Side-chain requirements for a minibinder against a Caldithrix T9SS sorting domain protein

The site posed a mixed chemical problem: a binder had to satisfy charged and polar groups on a set of strands while also covering a neighboring stretch rich in valine and proline. The target was a T9SS type A sorting domain-containing protein from Caldithrix sp., and the starting binder was a two-helix design of 74 residues. All structures and effects reported here came from prediction, not measurement.

Target sequence: MQNSDGLEMVYVDKVDSDQSIFEAEKLQVNISGNLPSPAYTFERFAVKLKGKAIEIIPLAKFDATKMVVQVLVPFQEVCSVENLKPGTYNILVRGRGDTVVKAESIQVKK

Starting binder: GPLPPFLLFALYYRRRLKGMLKNAKKKLKEMKENPGKLINPEEEIKAVEQAIRIIEKELKKVQERLRKKREKQQ

Structure prediction before any mutation:
């Protein structure tokens, strides 16, 4: 599935984050996985906050000038989420192939 | 949290990168030894070589992060 600006979803393998942060801090979410081929470059995360669910979608750009070969390449990137109100949040990372990888819940403290 | 913040994630990633590198190098060797089975041998080999370079770059980055962590503990 392509998202805005022609970016494509990538394969998600592992998600890890801090167990707790204070309200003024940025939540750092470590995400690793694979791009479909060397013709892809990680571009950005799309982040949507739905109540206490933080939905993260890693997105990559395809370079149509390159040969497509079935060889996965790894990525590891950090998603920063700011301005979270106090409470308990769930982290959901959506990946290519209609997959969802969940991290443990996090606490945002005053 | 229940997970170590940086160390365990980095060790897992390094292990995965080493496996991916081994597999990609094996694939490259097989392609070079029997290119007649490939549709576009030169371009296909180049793309696998690019993948290997990407994996090697990622491996160097995570190994450097792990080395710096050990130096600070000493």
């Amino acid at each position: 599935m392509q998202n805005s600006d022609g970016l494509e979803m990538v394969y998600v393998d592992k998600v890890d984050s801090d167990q707790s942060i204070f309200e003024a801090e940025k939540l750092q979410v470590n995400i690793s996985g694979n791009l479909p081929s060397p013709a892809y470059t990680f571009e950005r995360f799309a982040v949507k906050l739905k109540g206490k669910a933080i939905e993260i979608i890693p997105l990559a750009k395809f370079d149509a000038t390159k040969m497509v070969v079935q060889v996965l390449v790894p990525f590891q990137e950090v998603c920063s989420v700011e301005n979270l109100k106090p409470g308990t949040y769930n982290i959901l990372v959506r990946g290519r192939g209609d997959t969802v990888v969940k991290a443990e819940s996090i606490q945002v403290k005053k | 949290g229940p997970l170590p913040p940086f160390l365990l994630f980095a060790l897992y990633y390094r292990r995965r990168l080493k496996g991916m590198l081994k597999n990609a190098k094996k694939k490259l060797k097989e392609m070079k030894e029997n290119p007649g089975k490939l549709i576009n041998p030169e371009e296909e080999i180049k793309a696998v070589e690019q993948a290997i370079r990407i994996i090697e770059k990622e491996l160097k980055k995570v190994q450097e992060r792990l080395r710096k962590k050990r130096e600070k503990q000493q």

Replacements always refer to the binder. Each variant was made from, and compared with, the best design so far, called the baseline.

1. Tyr12His, Arg16Phe, Met20Phe and Val48His were strongly disfavored by the calculation, which found no reliable binding mode. Binder Arg16 had formed a salt bridge with target Asp13 and hydrogen bonds to Asn34 and the Gly33 backbone, which phenylalanine cannot supply. Binder Tyr12 had also bonded to Asp13, and Met20 had covered target Leu72 to Pro74.

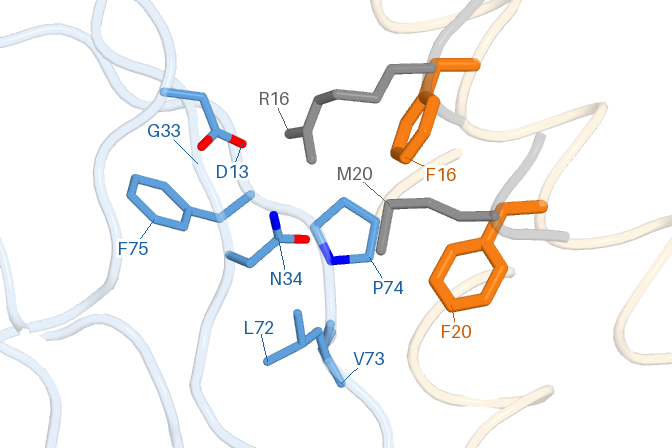
Met20Phe and Arg16Phe near target Asp13, Asn34 and Pro74, with old side chains gray, new ones orange and target residues blue. In every panel, a dashed line is a polar contact in that particular model; the text follows the consensus of the predictions, so the two can differ.

2. With Phe9Pro, Glu44Ser and Arg53Lys, the modelled interface deteriorated sharply. In the binder's first helix, Phe9 had rested against target Lys14, Asp16, Asn30 to Ser32 and Gln76. Proline covers less surface and can distort a helix, making it the likeliest cause, since the other two positions had little contact.

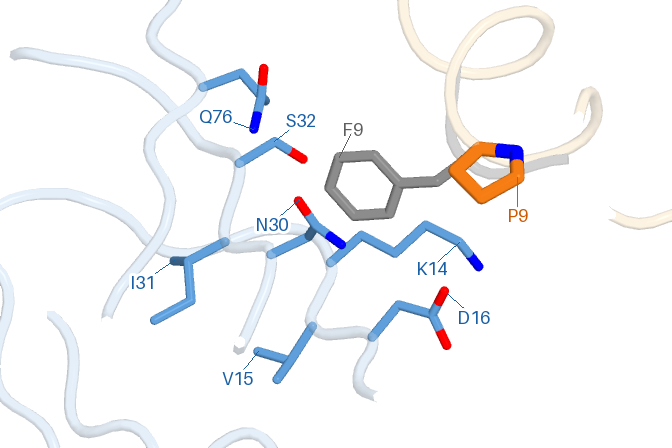
Phe9Pro laid onto the baseline pose, near target Lys14, Asp16, Ser32 and Gln76.

3. Phe9Pro and Tyr13Glu came out far behind in the prediction. Binder Tyr13 had lain against target Ser32 and Pro74 to Gln76, so this pair removed neighboring rings that probably anchored the helix.

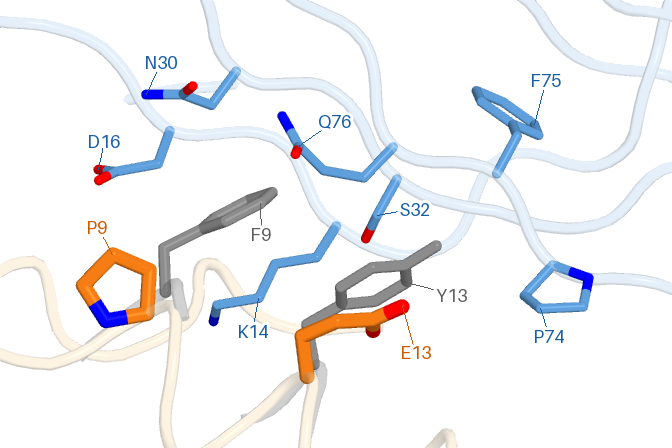
Phe9Pro and Tyr13Glu laid onto the baseline pose, near target Lys14, Ser32 and Pro74.

4. A variant carrying Leu3Lys, Arg16Gln and Gln50Trp was much less likely to bind, by the model. Glutamine can donate hydrogen bonds but lacks the charge to pair with target Asp13. Tryptophan also added bulk where binder Gln50 had met target Pro38, so the cause was not isolated.

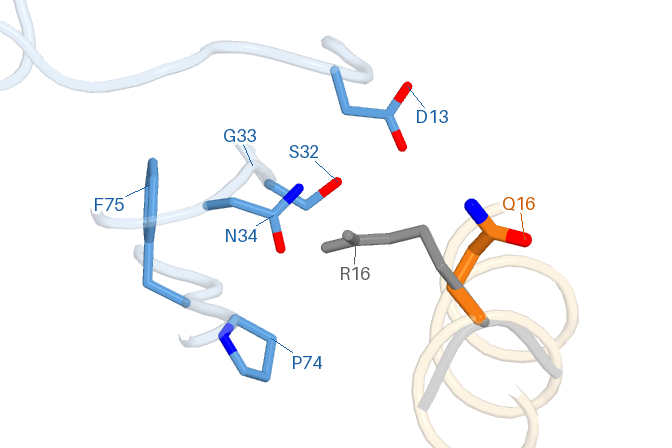
Arg16Gln beside target Asp13, Gly33 and Asn34.

5. Arg16Tyr with Glu44Ala was expected to be a far weaker binder. Binder Glu44 had only grazed target Val69, which pointed to the loss of arginine's salt bridge to Asp13 as the larger problem.

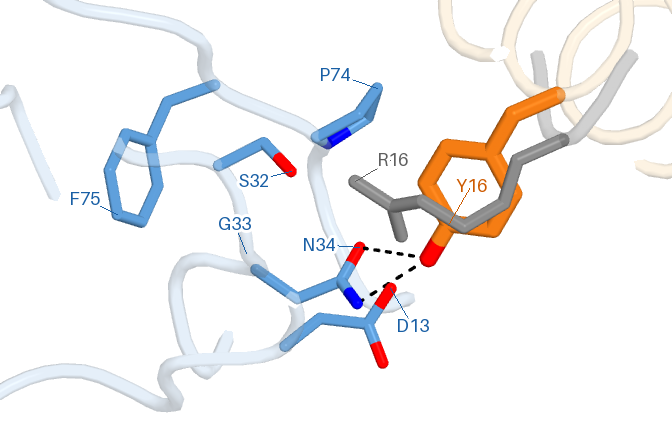
Arg16Tyr beside target Asp13, Ser32 and Asn34.

6. The calculation heavily disfavored Leu3Val, Glu43Val, Glu44Arg and Ile54Leu. On the binder's second helix, Glu43 had contacted target Met67, and Ile54 had fitted against Pro38 and Val73. Leucine's different branching may have spoiled that fit, but the variant could not be placed reliably enough to tell.

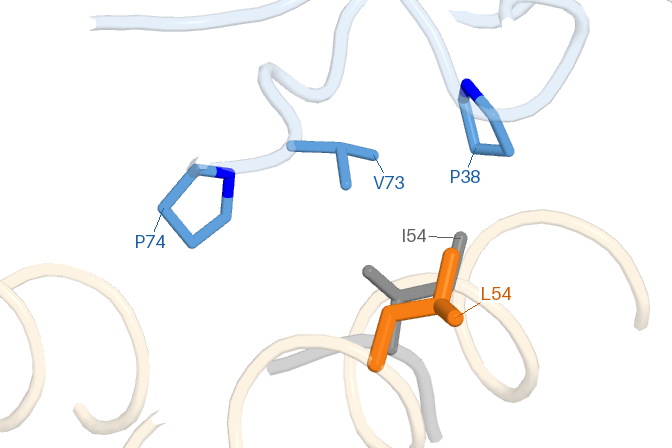
Ile54Leu near target Pro38, Val73 and Pro74.

7. Arg16Glu and Ile54Val caused a large deterioration of the modelled interface. Glutamate would be expected to repel target Asp13, and the shorter valine offered less surface to target Pro38 and Val73.

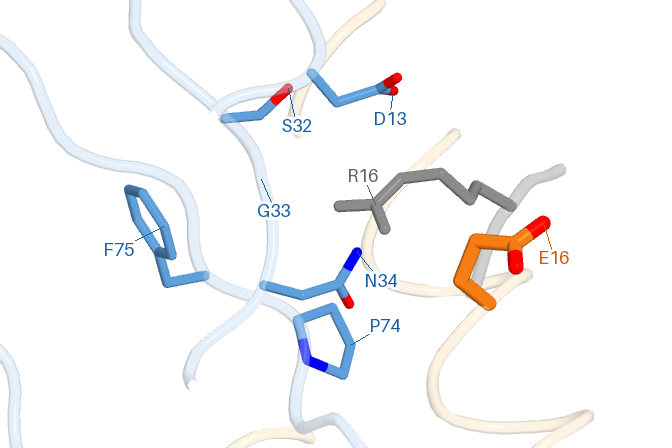
Arg16Glu beside target Asp13, Gly33 and Asn34.

8. Pro2Tyr with Glu58His fell well behind in the prediction. Binder Pro2 had no persistent contact, and Glu58 only brushed target Pro74 and Gln76. These contacts did not explain the loss.

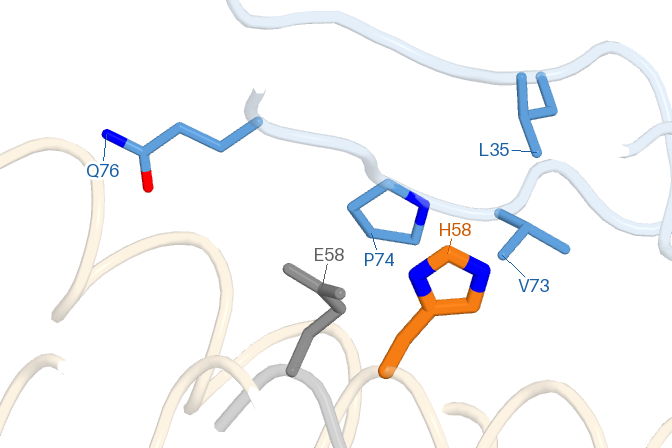
Glu58His near target Leu35, Pro74 and Gln76.

9. Phe9Trp and Lys27His made binding much less likely, by the model. Tryptophan kept an aromatic ring, but its shape may not have suited the surface around target Lys14 and Ser32. Binder Lys27, which had touched target Val71, was a possible lesser contributor.

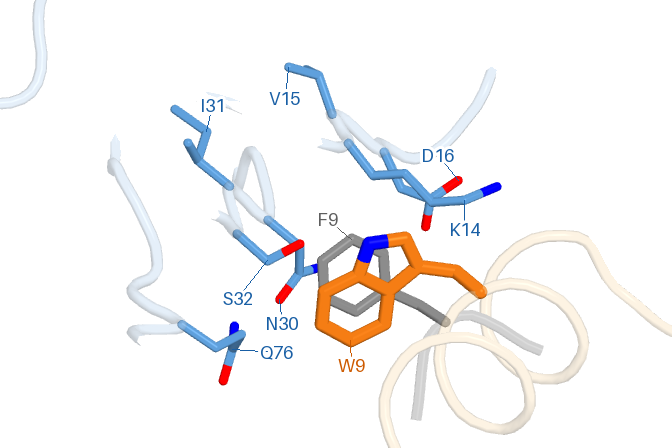
Phe9Trp against target Lys14, Asp16, Ser32 and Gln76.

10. A far weaker binder was expected from Arg16Leu, Glu43Asp and Glu44Asp. Leucine offered neither charge nor hydrogen bonds to target Asp13 and Asn34. The aspartates shortened side chains near target Met67 and Val69 and may also have destabilized the second helix.

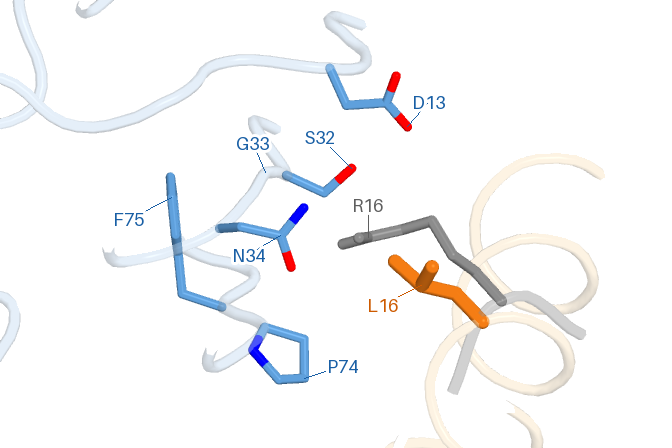
Arg16Leu beside target Asp13, Gly33 and Asn34.

11. Gly36Asp and Ile55Thr were favored by the calculation, and both entered the baseline. Binder Thr55 lay against target Pro74, as isoleucine had, while Asp36 in the connecting loop made no lasting contact. Elsewhere, binder Tyr13 gained a hydrogen bond to the backbone of target Phe75, and Lys27 lost its contact with Val71. A small shift in seating may have helped, but neither replacement could be credited alone.

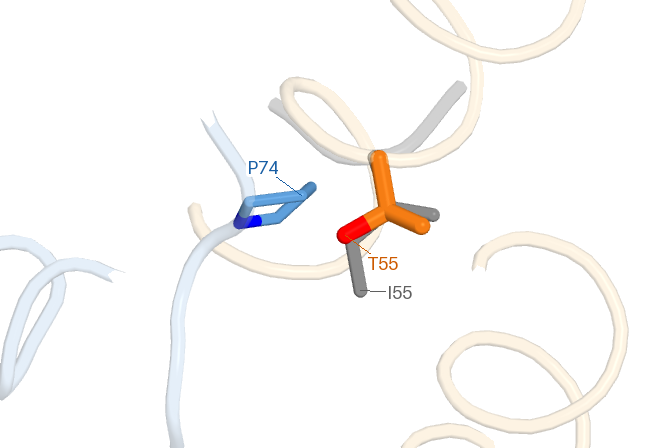
Ile55Thr beside target Pro74.

12. Phe6Glu, Phe9Ile, Lys27Arg and Thr55Ala came out far behind the new baseline in the prediction. Isoleucine lacked the flat face that binder Phe9 had presented to the strands. Glu6 also brought negative charge near target Asp16, and Ala55 offered less surface to Pro74.

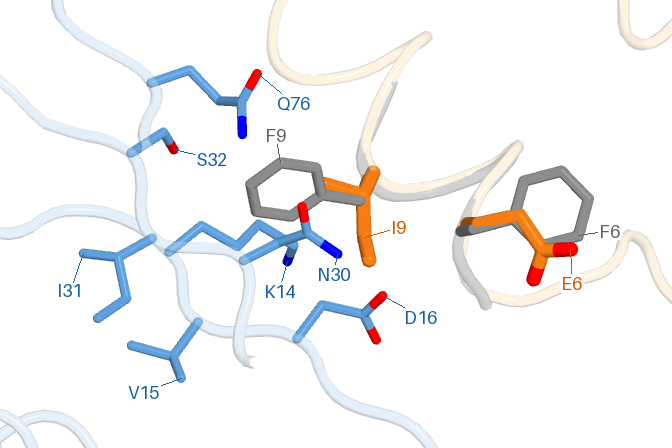
Phe9Ile and Phe6Glu laid onto the baseline pose, near target Lys14, Asp16 and Ser32.

13. With Leu7Val, Arg16Lys and Ala47Ser, the modelled interface improved greatly, and all three were carried forward. In the baseline, binder Arg16 had by then retained only its packing and salt bridge with target Asp13. Lysine kept these and added hydrogen bonds to Ser32, Asn34 and the Gly33 backbone, suggesting that its compact charged tip suited this polar cluster. Where alanine had simply touched target Val69, binder Ser47 bonded to that residue's backbone and contacted Val68. Val7 stayed off the interface, and binder Tyr13 and Glu58 lost packing against target Ser32 and Pro74, respectively. The new bonds plausibly explained the gain, though their shares were unknown.

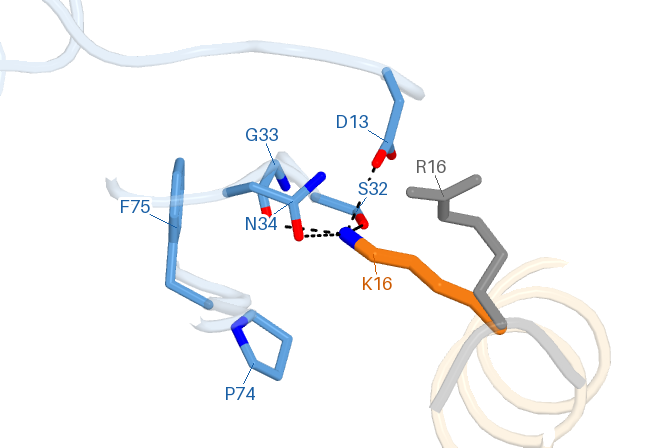
Arg16Lys beside target Asp13, Ser32, Gly33 and Asn34.

14. Phe9Glu, Lys16His, Leu17Trp and Ile54Met were expected to weaken binding severely. Glutamate replaced a ring with an acid near target Asp16, and the shorter, mostly neutral histidine was unlikely to sustain lysine's bonds. The other replacements altered the binder's packing against target Pro74 and Val73.

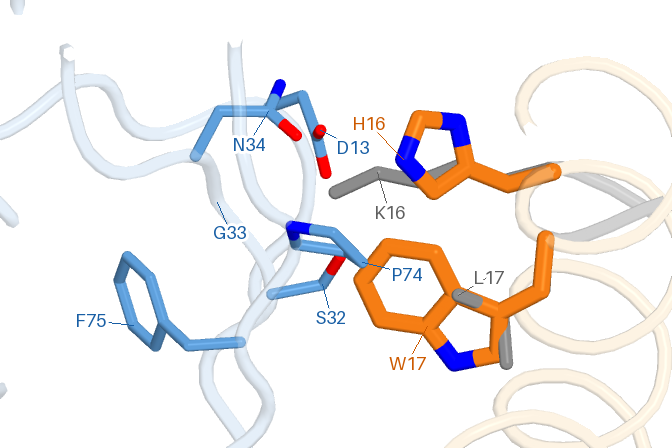
Lys16His and Leu17Trp laid onto the baseline pose, near target Asp13, Asn34 and Pro74.

15. By the model, Glu58Trp with Arg65Lys was far less likely to bind. Binder Arg65 had hydrogen-bonded to target Gln76, which lysine might not reach. Glu58 had only marginal contact, yet both variants that gave it a ring lost heavily, so crowding near target Pro74 and Gln76 was also possible.

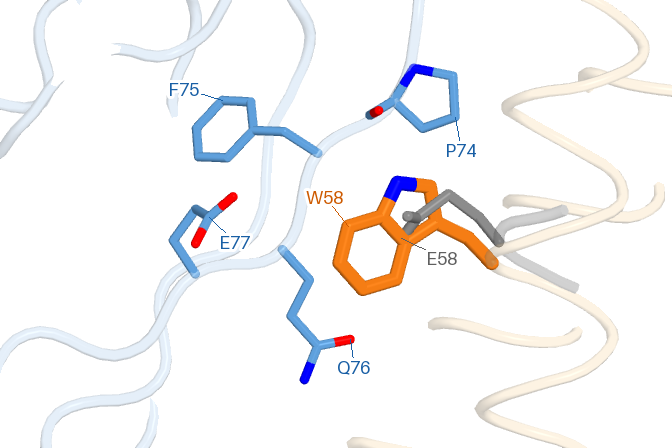
Glu58Trp near target Pro74, Phe75 and Gln76.

16. Phe9Leu and Ala51Ser were strongly disfavored by the calculation. Leucine preserved hydrophobicity but probably could not match the ring's reach from target Lys14 to Gln76. Serine put a hydroxyl where binder Ala51 had met the nonpolar target Val71.

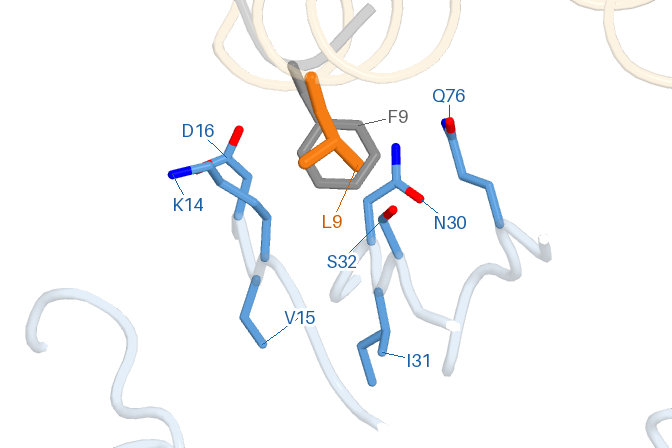
Phe9Leu against target Lys14, Asp16, Ser32 and Gln76.

17. The modelled interface deteriorated markedly with Phe9Tyr, Tyr12Phe and Ala51Asp. Binder position 12 lost the hydroxyl that could bond to target Asp13, position 9 gained one that might not fit, and position 51 placed a charge against target Val71. Any of these could have been responsible.

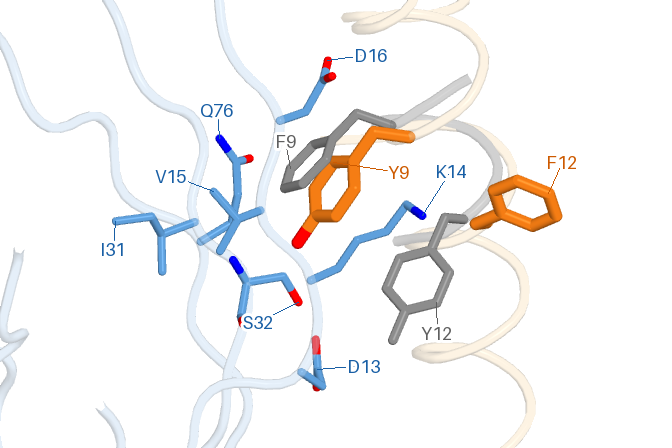
Phe9Tyr and Tyr12Phe laid onto the baseline pose, near target Asp13, Lys14 and Asp16.

18. Pro5His, Lys27Gln, Glu43Lys and Glu44Val came out ahead in the prediction and joined the baseline. Proline had scarcely reached target Asp16, whereas binder His5 hydrogen-bonded to Asp16 and Asp18 and also contacted Ser17. Binder Lys43 extended that position's packing from target Met67 to Val68 and Val69. Val44 kept the contact with Val69, and Gln27 had no regular partner. The gain probably reflected wider coverage at both ends of the site.

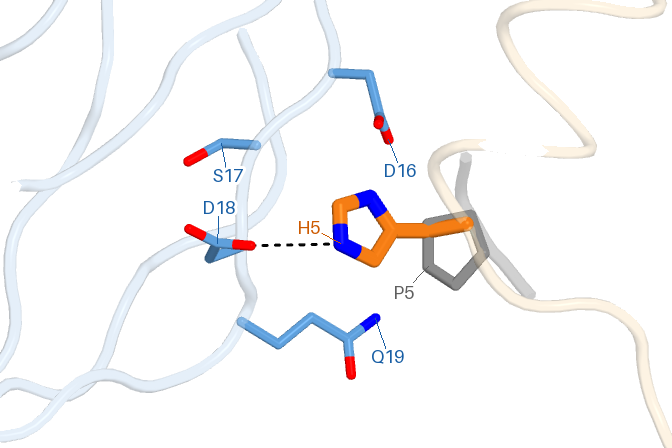
Pro5His beside target Asp16, Ser17 and Asp18.

19. Phe9Leu with Lys16Glu was expected to be a much weaker binder. The pair removed the broadly packed ring and reversed the charge facing target Asp13, and no dependable binding mode remained.

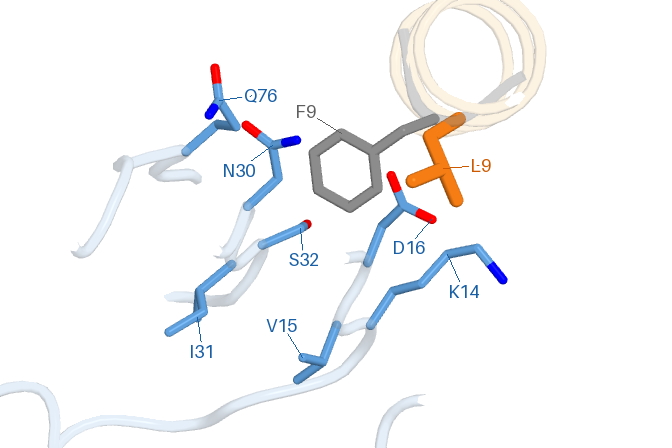
Phe9Leu laid onto the baseline pose, near target Lys14, Asp16, Ser32 and Gln76.

Variant 18 was the best design overall, far ahead of the start in the prediction and with a confidently modelled interface. It carried Pro5His, Leu7Val, Arg16Lys, Lys27Gln, Gly36Asp, Glu43Lys, Glu44Val, Ala47Ser and Ile55Thr.

Final binder: GPLPHFVLFALYYRRKLKGMLKNAKKQLKEMKENPDKLINPEKVIKSVEQAIRITEKELKKVQERLRKKREKQQ

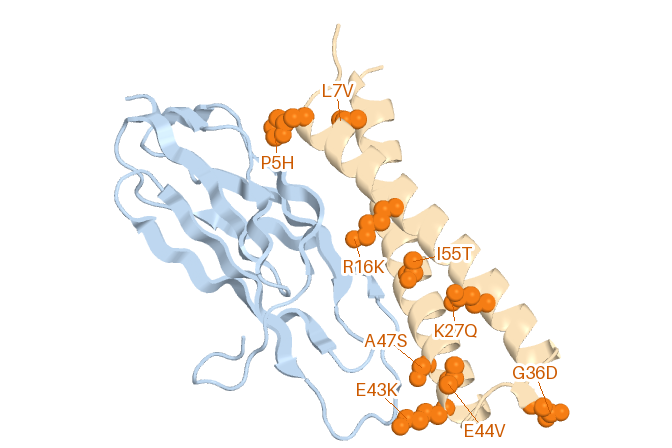
The final complex, with the target pale blue, the binder pale orange and side chains that differ from the start as orange spheres.

Because replacements always came in groups, preferences at single positions remained inferences. The predictions most consistently favored phenylalanine at binder position 9, spread across the target's strands, and a positive charge at 16, where lysine engaged target Asp13 and Ser32 to Asn34. The favored designs kept binder Tyr12 and Tyr13 for packing and for hydrogen bonds to target Asp13 and the backbone of Phe75 and Gln76. The best also placed binder His5 by target Asp16 and Asp18, Ser47 by the Val69 backbone, and Arg65 by Gln76.

Along target Met67 to Pro74 and at Pro38, the predictions favored close packing from binder Leu17, Met20, Lys43, Val44, Gln50, Ala51, Ile54 and Thr55. They argued against substitutes for Phe9, even similar ones, and against neutral or acidic residues at 16. More tentatively, they disfavored polar groups at 51, reshaping of Ile54 and rings at 58.